The target was a phosphoribosyltransferase domain-containing protein from Candidatus Nomurabacteria, or possibly one domain of it. Its site comprised a loop running into a helix, together with a neighbouring turn between two strands. The binder was a 119-residue nanobody (VHH).

Target sequence: MNDLNSIGQKVNQFVIEHQAELADFDLVIGVSRGGLIPAALIAAKLDKPLIAAYIDRQNKVYLDKPEWIKDKKVLLVDDICRTGLTLSLIKKLAEEASPSLLKTFTLFCLSKSSFKTDYTTIIETDIKLPWD

Starting nanobody: QVKLEESGGGLVQAGRSLRLSCAASEHFSSIGAMGWFRQAPGKERESVAVIAVSGSFTSYADSVKGRFTISRDNAKKTLYLQMNSLKPEDTAVYYCAADDIRRDLWTSWGQGTQVTVSS

The two are predicted to dock like this:
Amino acid sequence: MNDLNSIGQKVNQFVIEHQAELADFDLVIGVSRGGLIPAALIAAKLDKPLIAAYIDRQNKVYLDKPEWIKDKKVLLVDDICRTGLTLSLIKKLAEEASPSLLKTFTLFCLSKSSFKTDYTTIIETDIKLPWD
Amino acid sequence: QVKLEESGGGLVQAGRSLRLSCAASEHFSSIGAMGWFRQAPGKERESVAVIAVSGSFTSYADSVKGRFTISRDNAKKTLYLQMNSLKPEDTAVYYCAADDIRRDLWTSWGQGTQVTVSS
Repeated sequence: MNDLNSIGQKVNQFVIEHQAELADFDLVIGVSRGGLIPAALIAAKLDKPLIAAYIDRQNKVYLDKPEWIKDKKVLLVDDICRTGLTLSLIKKLAEEASPSLLKTFTLFCLSKSSFKTDYTTIIETDIKLPWD
Repeated sequence: QVKLEESGGGLVQAGRSLRLSCAASEHFSSIGAMGWFRQAPGKERESVAVIAVSGSFTSYADSVKGRFTISRDNAKKTLYLQMNSLKPEDTAVYYCAADDIRRDLWTSWGQGTQVTVSS
């Protein structure tokens, strides 16, 4: 069951389990649109600012407020990592803004993904989220 | 829907080179990323090489790194895989694929081209 309540519980458990590590982050980046939901939950629980990354209709990626990233410890958040290309491209773009640390979180990551998300739950078969 | 068609496969002696081509029905500016995959008999399909539309990101499987090069020609709407120092282990059907970055998903696949490397 992947309703909003169960996702909220999953994010809460993630924050509890990694509290010491997560307290060090300065900024959360959520990948629009689906990644913004877990990103907002994480940012609220950590009391940290949130900015967006997003993809236009021509598959071009860009960041909101990239100037906020410089010398910061950044958590990049998406909902599902399938191929891993979206996170690879956005991570590269965020790295160009010179953070001091960048880590990645997804609610789920397909086992076949080429991208190694730092925090995730590995799944074998694609799933549907409530905002799909 | 992007249509993809591979060509350039064939039988080749070990140590030689081969170049695969993939013609796309659409201009690359509307495609997020493209890649080459391969499937040997009795094995699962595996990623070989990936290139983003920007060209600033490429990725290779460890087994082909240093030997294979992915590239593209935007004017010809064609993706290439240059395969040097071929080994019998490279024998497979090679597929071209296009990724939709918004979905983080390989949405289009070609029908494949056979590469056979003889010892």

Residues were numbered sequentially along each chain, without an antibody numbering scheme. All structures and outcomes were computational predictions, and none was tested experimentally. Each candidate was made from, and compared with, the best design so far, termed the baseline.

## Candidate 1: position 101

The CDR3 change p.Ile101Asn was expected to reduce affinity sharply. Isoleucine had rested against target Ile55, Leu85, Thr86 and Leu89, with a backbone hydrogen bond to Thr86. The candidate could not be placed reliably, perhaps because a polar amide suited this largely hydrophobic patch poorly.

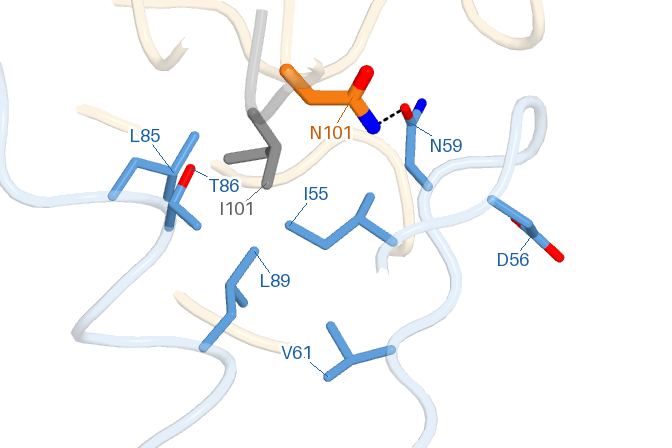
The p.Ile101Asn change, with the old side chain gray, the new one orange, and target residues including Ile55, Leu85 and Leu89 blue. Only one of the repeated predictions is pictured each time, with dashes for its possible hydrogen bonds; a bond that most other predictions lack is treated as absent in the text.

## Candidate 2: position 56

In CDR2, p.Ser56Glu left the modelled interaction about the same. Serine had only grazed target Lys92, and glutamate did likewise, forming no salt bridge despite its complementary charge.

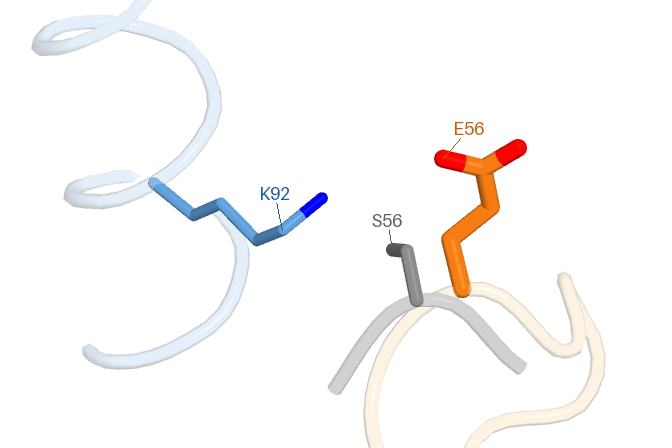
The p.Ser56Glu change beside target Lys92.

## Candidate 3: position 104

With p.Asp104Asn in CDR3, the modelled interaction became far weaker. Aspartate had hydrogen-bonded to the target backbone from Arg82 through Thr86, and to the Thr83 and Thr86 side chains. Asparagine yielded no dependable binding arrangement. Backbone NH groups at the start of a helix often cradle an anion, so the similar but neutral amide probably lacked a necessary charge.

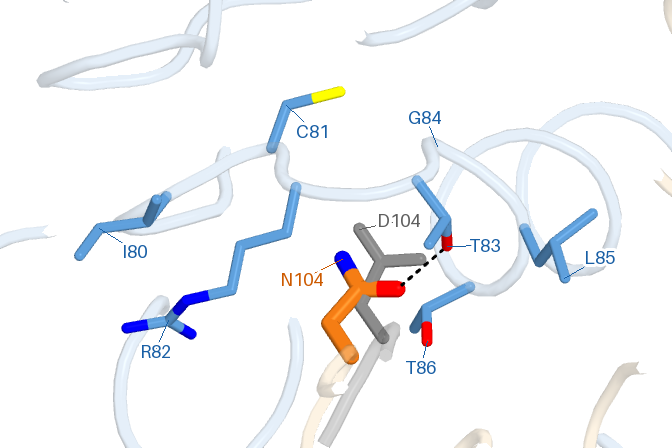
The p.Asp104Asn change with target residues Ile80 to Thr86.

## Candidate 4: position 101

The change p.Ile101Leu was expected to enhance affinity and entered the baseline. Leucine kept isoleucine's contacts with target Ile55, Leu85, Thr86 and Leu89, and added packing and a backbone hydrogen bond to Asn59. Branching farther from the backbone may have let an equally hydrophobic residue fit better between helix and turn.

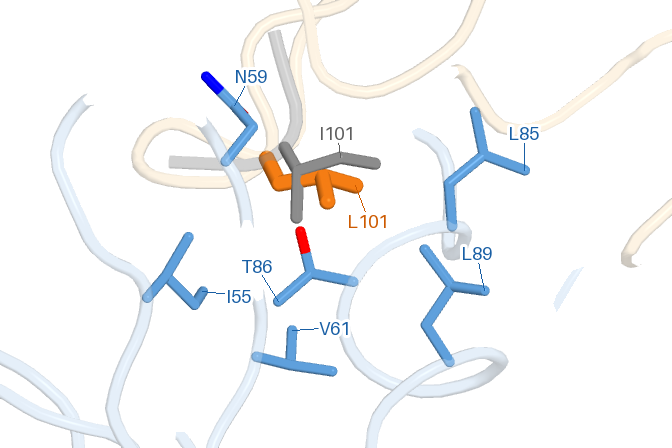
The p.Ile101Leu change among target Ile55, Asn59, Leu85, Thr86 and Leu89.

## Candidate 5: position 101

At the same position, p.Leu101Thr was expected to hurt binding severely, so leucine stayed. Leucine had spanned target Ile55, Asn59 and the helix, whereas the threonine candidate had no trustworthy placement. As with asparagine, a smaller, more polar side chain seemed unable to cover the patch.

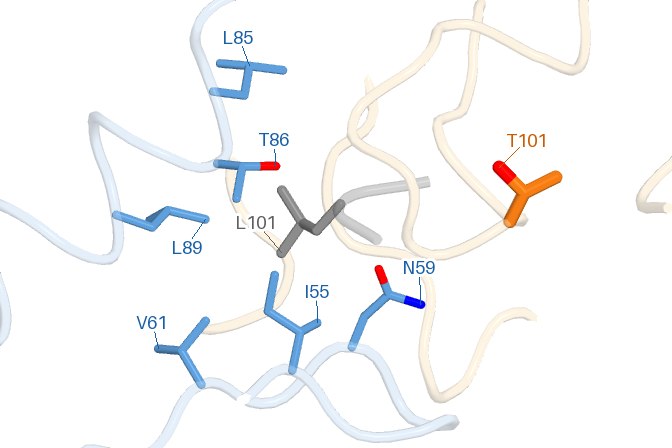
The p.Leu101Thr change, laid onto the earlier design's pose, with target Ile55, Asn59, Leu85 and Leu89.

## Candidate 6: position 31

Predicted affinity hardly moved with p.Ile31Phe in CDR1. Isoleucine had brushed target Gln58 and Asn59, and phenylalanine brushed only Asn59. This polar turn apparently offered little to an aromatic ring.

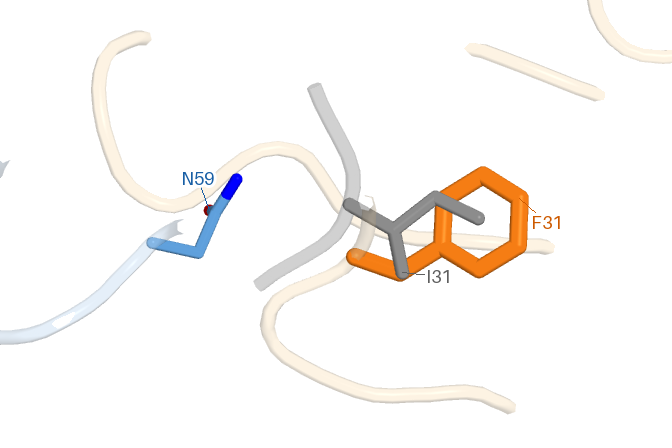
The p.Ile31Phe change near target Asn59.

## Candidate 7: position 30

The CDR1 change p.Ser30Lys was expected neither to help nor to hurt. Serine's backbone hydrogen bond to target Asn59 gave way to a marginal contact, and binder Leu101 lost its packing against target Thr86. Neither contact appeared decisive.

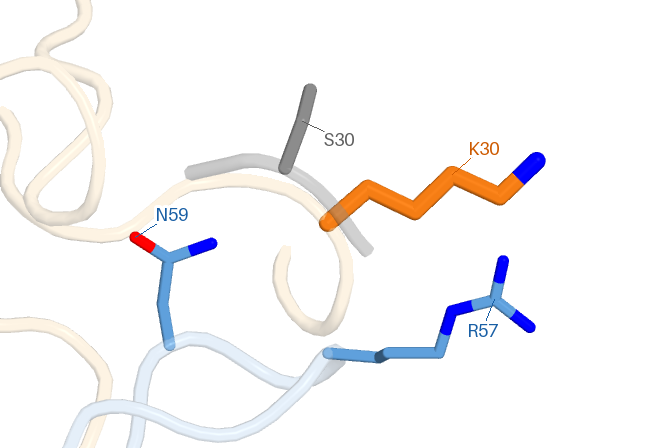
The p.Ser30Lys change with target Arg57 and Asn59.

## Candidate 8: position 104

A large loss of affinity was expected from p.Asp104Ser. Without aspartate's hydrogen bonds along target Arg82 to Thr86, no reliable complex emerged. A short, neutral hydroxyl presumably supplied neither the reach nor the charge of the carboxylate.

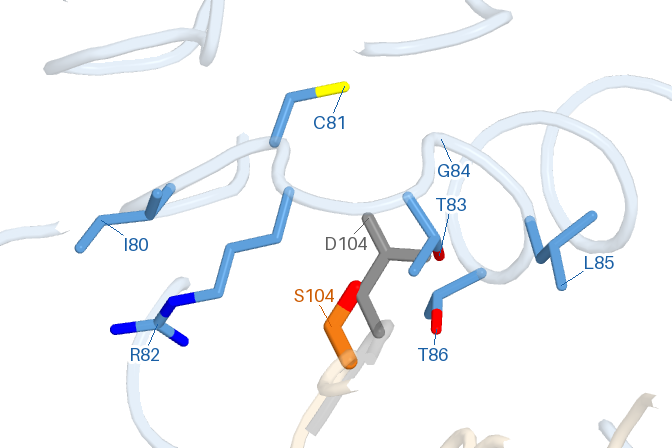
The p.Asp104Ser change with target residues Ile80 to Thr86.

## Candidate 9: position 99

The modelled interaction grew stronger with p.Asp99Asn in CDR3, which was carried forward. In the baseline, aspartate lay against target Leu85 but no longer made the starting design's hydrogen bond to Thr83. Asparagine made both contacts, and a neutral amide may have been easier to bury beside leucine.

Elsewhere, binder Ala33 gained contact with target Leu85, and binder Arg102 approached the similarly charged target Arg33. Binder Ser30 lost its backbone hydrogen bond to target Asn59, and binder Leu101 its packing against target Thr86.

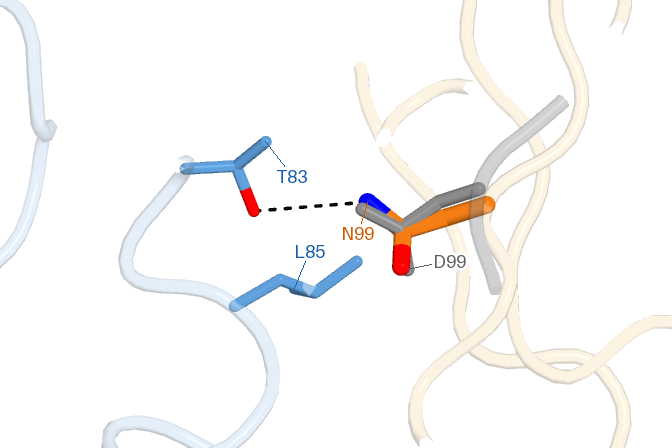
The p.Asp99Asn change beside target Thr83 and Leu85.

## Candidate 10: position 104

The charge reversal p.Asp104Lys was expected to reduce affinity. Lysine formed salt bridges with target Asp78 and Asp79 and still bonded to Thr83 through its backbone, but most of aspartate's hydrogen-bond network disappeared. That loss probably outweighed both the bridges and the new contacts of binder Phe57 with target Lys92, and binder Leu101 and Arg102 with target Ile55.

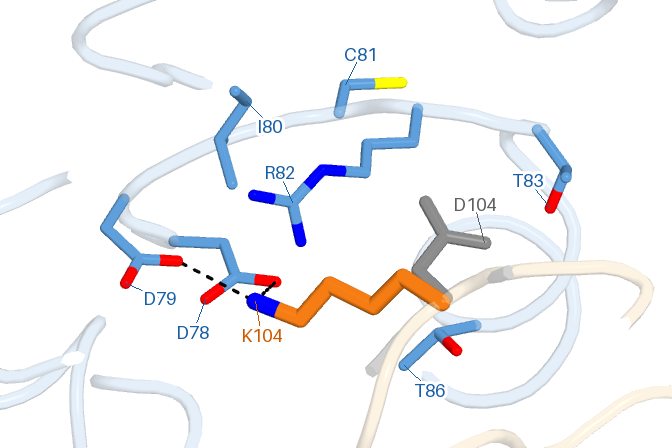
The p.Asp104Lys change with target Asp78, Asp79, Thr83 and Thr86.

## Candidate 11: position 57

In CDR2, p.Phe57Leu made no appreciable difference to predicted affinity. Phenylalanine had covered target Leu85 and Leu89, while leucine retained only Leu89. The remaining hydrophobic contact seemed sufficient.

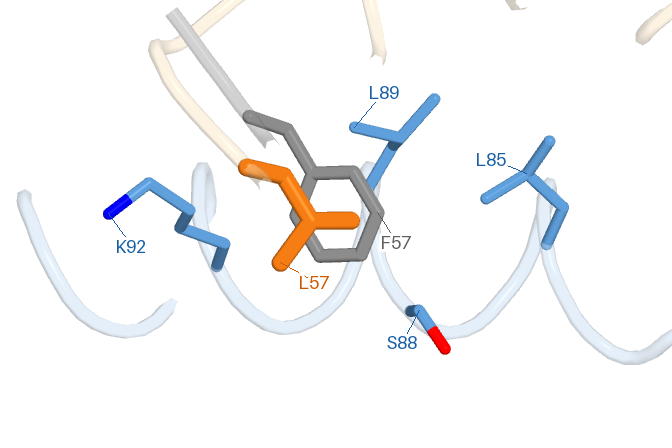
The p.Phe57Leu change with target Leu85, Ser88, Leu89 and Lys92.

## Candidate 12: position 32

The modelled interaction held steady with p.Gly32Gln in CDR1. Glycine's backbone hydrogen bond to target Asn59 was exchanged for packing against that residue. Binder Ser56 and Asp100 gained hydrogen bonds to target Lys92 and Asn59, respectively, and binder Phe57 met target Ser88. The contacts did not explain why these additions brought no benefit.

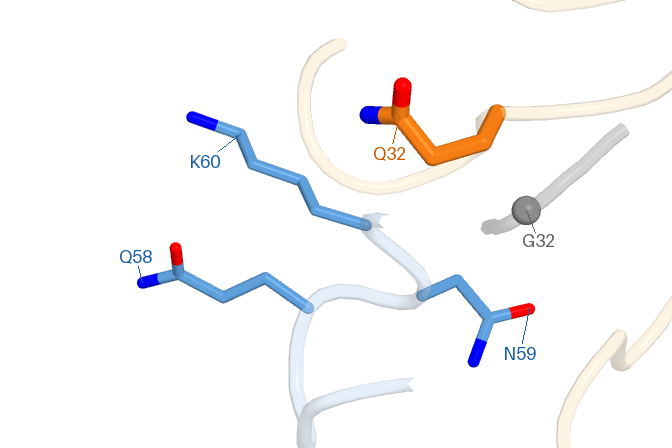
The p.Gly32Gln change near target Gln58, Asn59 and Lys60.

## Candidate 13: position 29

Little effect on affinity was expected from p.Ser29Asp in CDR1. Both residues scarcely reached target Gln58, leaving the added charge without an evident partner.

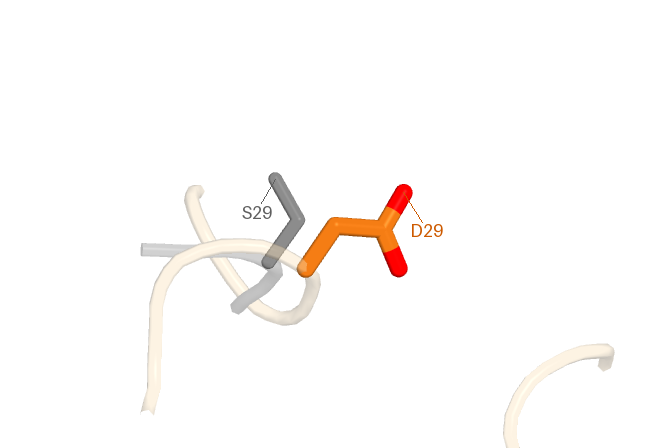
The p.Ser29Asp change, with no target residue close enough to be drawn.

## Candidate 14: position 57

With p.Phe57Thr, the modelled interaction became weaker. Phenylalanine's packing against target Leu85 and Leu89 vanished, and threonine merely skimmed Lys92. Since leucine had been tolerated, this position appeared to need hydrophobic bulk, though not necessarily a ring.

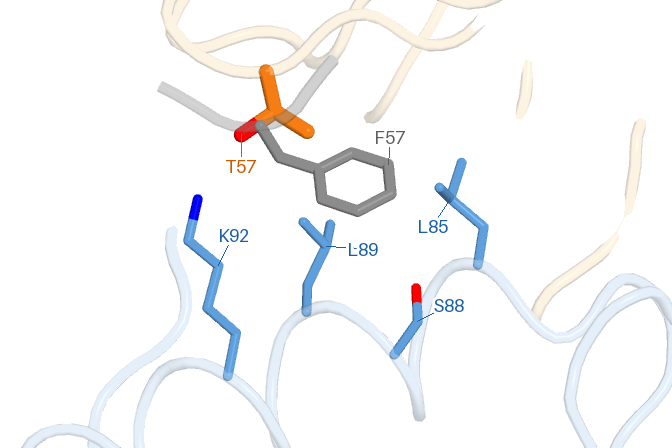
The p.Phe57Thr change with target Leu85, Ser88, Leu89 and Lys92.

## Candidate 15: position 30

The change p.Ser30Gln was essentially neutral for predicted affinity. Serine had lightly touched target Arg57, Gln58 and Asn59, and glutamine stayed at the fringe of the latter two. Binder Arg102 no longer lay close to target Arg33, without evident benefit.

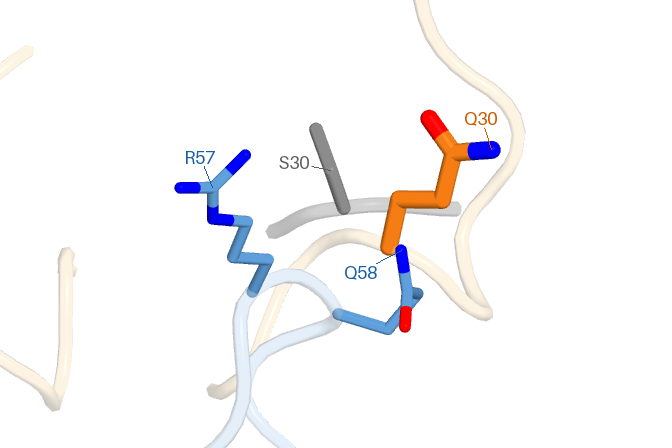
The p.Ser30Gln change near target Arg57 and Gln58.

## Candidate 16: position 102

In CDR3, p.Arg102Asn left expected affinity much as it was. Asparagine preserved the contact with target Ile55 and removed the positive charge near target Arg33. Binder Leu101 gained packing against target Ile55, while binder Gly32 lost its hydrogen bond to target Asn59. Any relief of repulsion may have been small or offset.

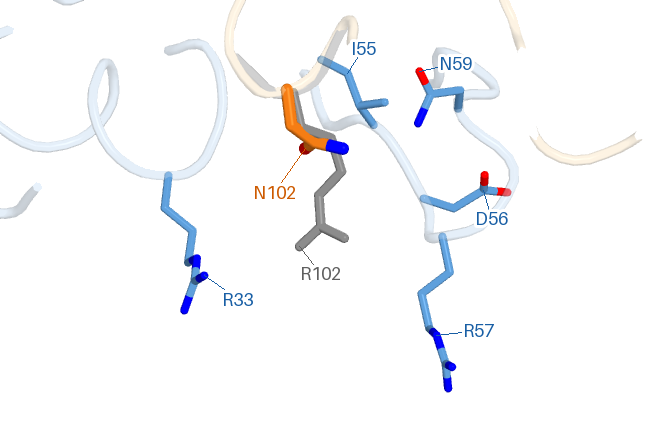
The p.Arg102Asn change with target Arg33, Ile55, Arg57 and Asn59.

## Candidate 17: position 30

The modelled interaction was about as strong with p.Ser30Phe as without it. In place of serine's glancing contacts, phenylalanine made a backbone hydrogen bond to target Asn59, and binder Phe57 gained contact with target Ser88. Together with lysine and glutamine, this suggested that side-chain identity mattered little here.

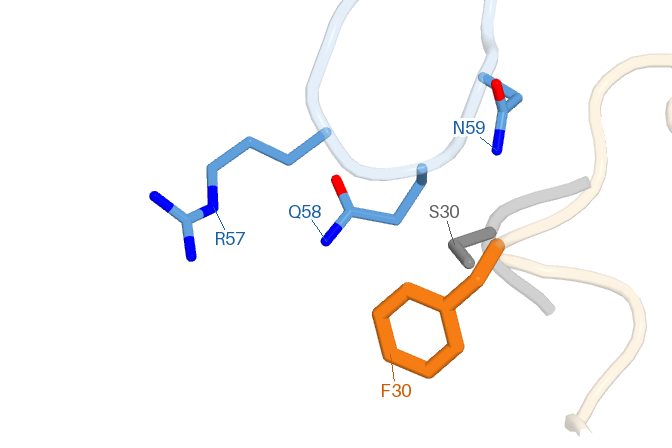
The p.Ser30Phe change near target Arg57, Gln58 and Asn59.

## Candidate 18: position 33

The CDR1 change p.Ala33Glu was expected to hurt binding. Alanine had sat against target Leu85, and glutamate also reached Leu89, which lost its contact with binder Ala52. The backbone hydrogen bond to target Asn59 passed from binder Gly32 to Ile31. Binder Leu101 and Arg102 gained contacts with target Ile55, and Arg102 was no longer near target Arg33. The cost of placing a larger, charged group against leucines plausibly exceeded these gains.

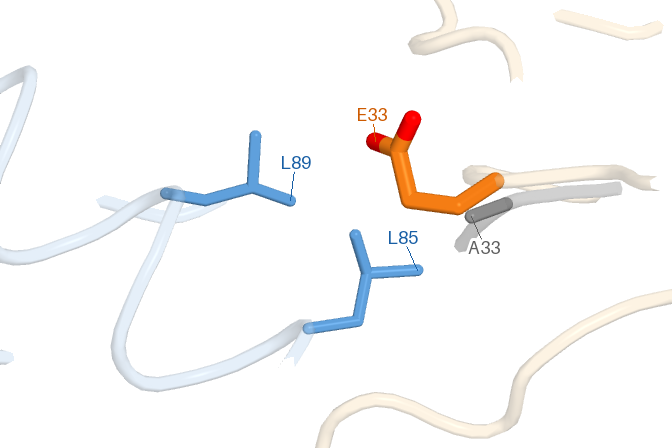
The p.Ala33Glu change beside target Leu85 and Leu89.

## The resulting design

The best design carried p.Ile101Leu and p.Asp99Asn. Its modelled interaction was far stronger than that of the starting nanobody, although its interface was predicted with only moderate confidence.

Final nanobody: QVKLEESGGGLVQAGRSLRLSCAASEHFSSIGAMGWFRQAPGKERESVAVIAVSGSFTSYADSVKGRFTISRDNAKKTLYLQMNSLKPEDTAVYYCAANDLRRDLWTSWGQGTQVTVSS

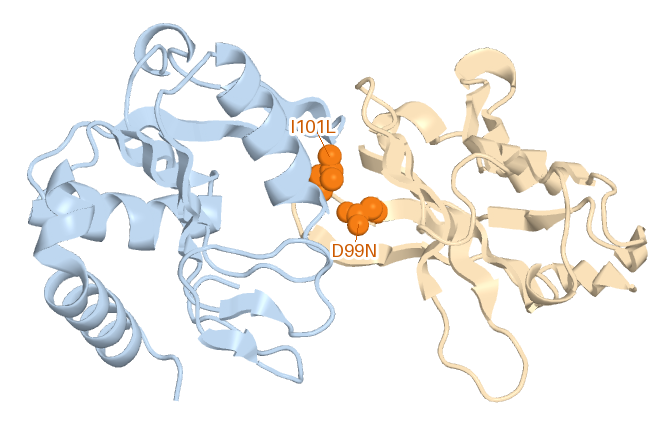
The final complex, with the target pale blue, the binder pale orange, and the changed side chains Asn99 and Leu101 as orange spheres.

The predictions favored an interface carried by CDR3. Binder Asp104 supplied a carboxylate where the target loop entered the helix, Leu101 covered the hydrophobic helix face while reaching target Asn59, and Asn99 offered a neutral hydrogen-bonding group to target Thr83. Around them, binder Ala33 and a sizeable hydrophobic residue at position 57 suited target Leu85 and Leu89. Binder Val50, Ala52 and Trp106 also lined that face but were never varied. Binder positions 29 to 32, 56 and 102 tolerated the changes tried, without gain. The predictions argued against replacing Asp104, placing small polar residues at binder positions 101 or 57, or introducing glutamate at position 33 against the target's leucines.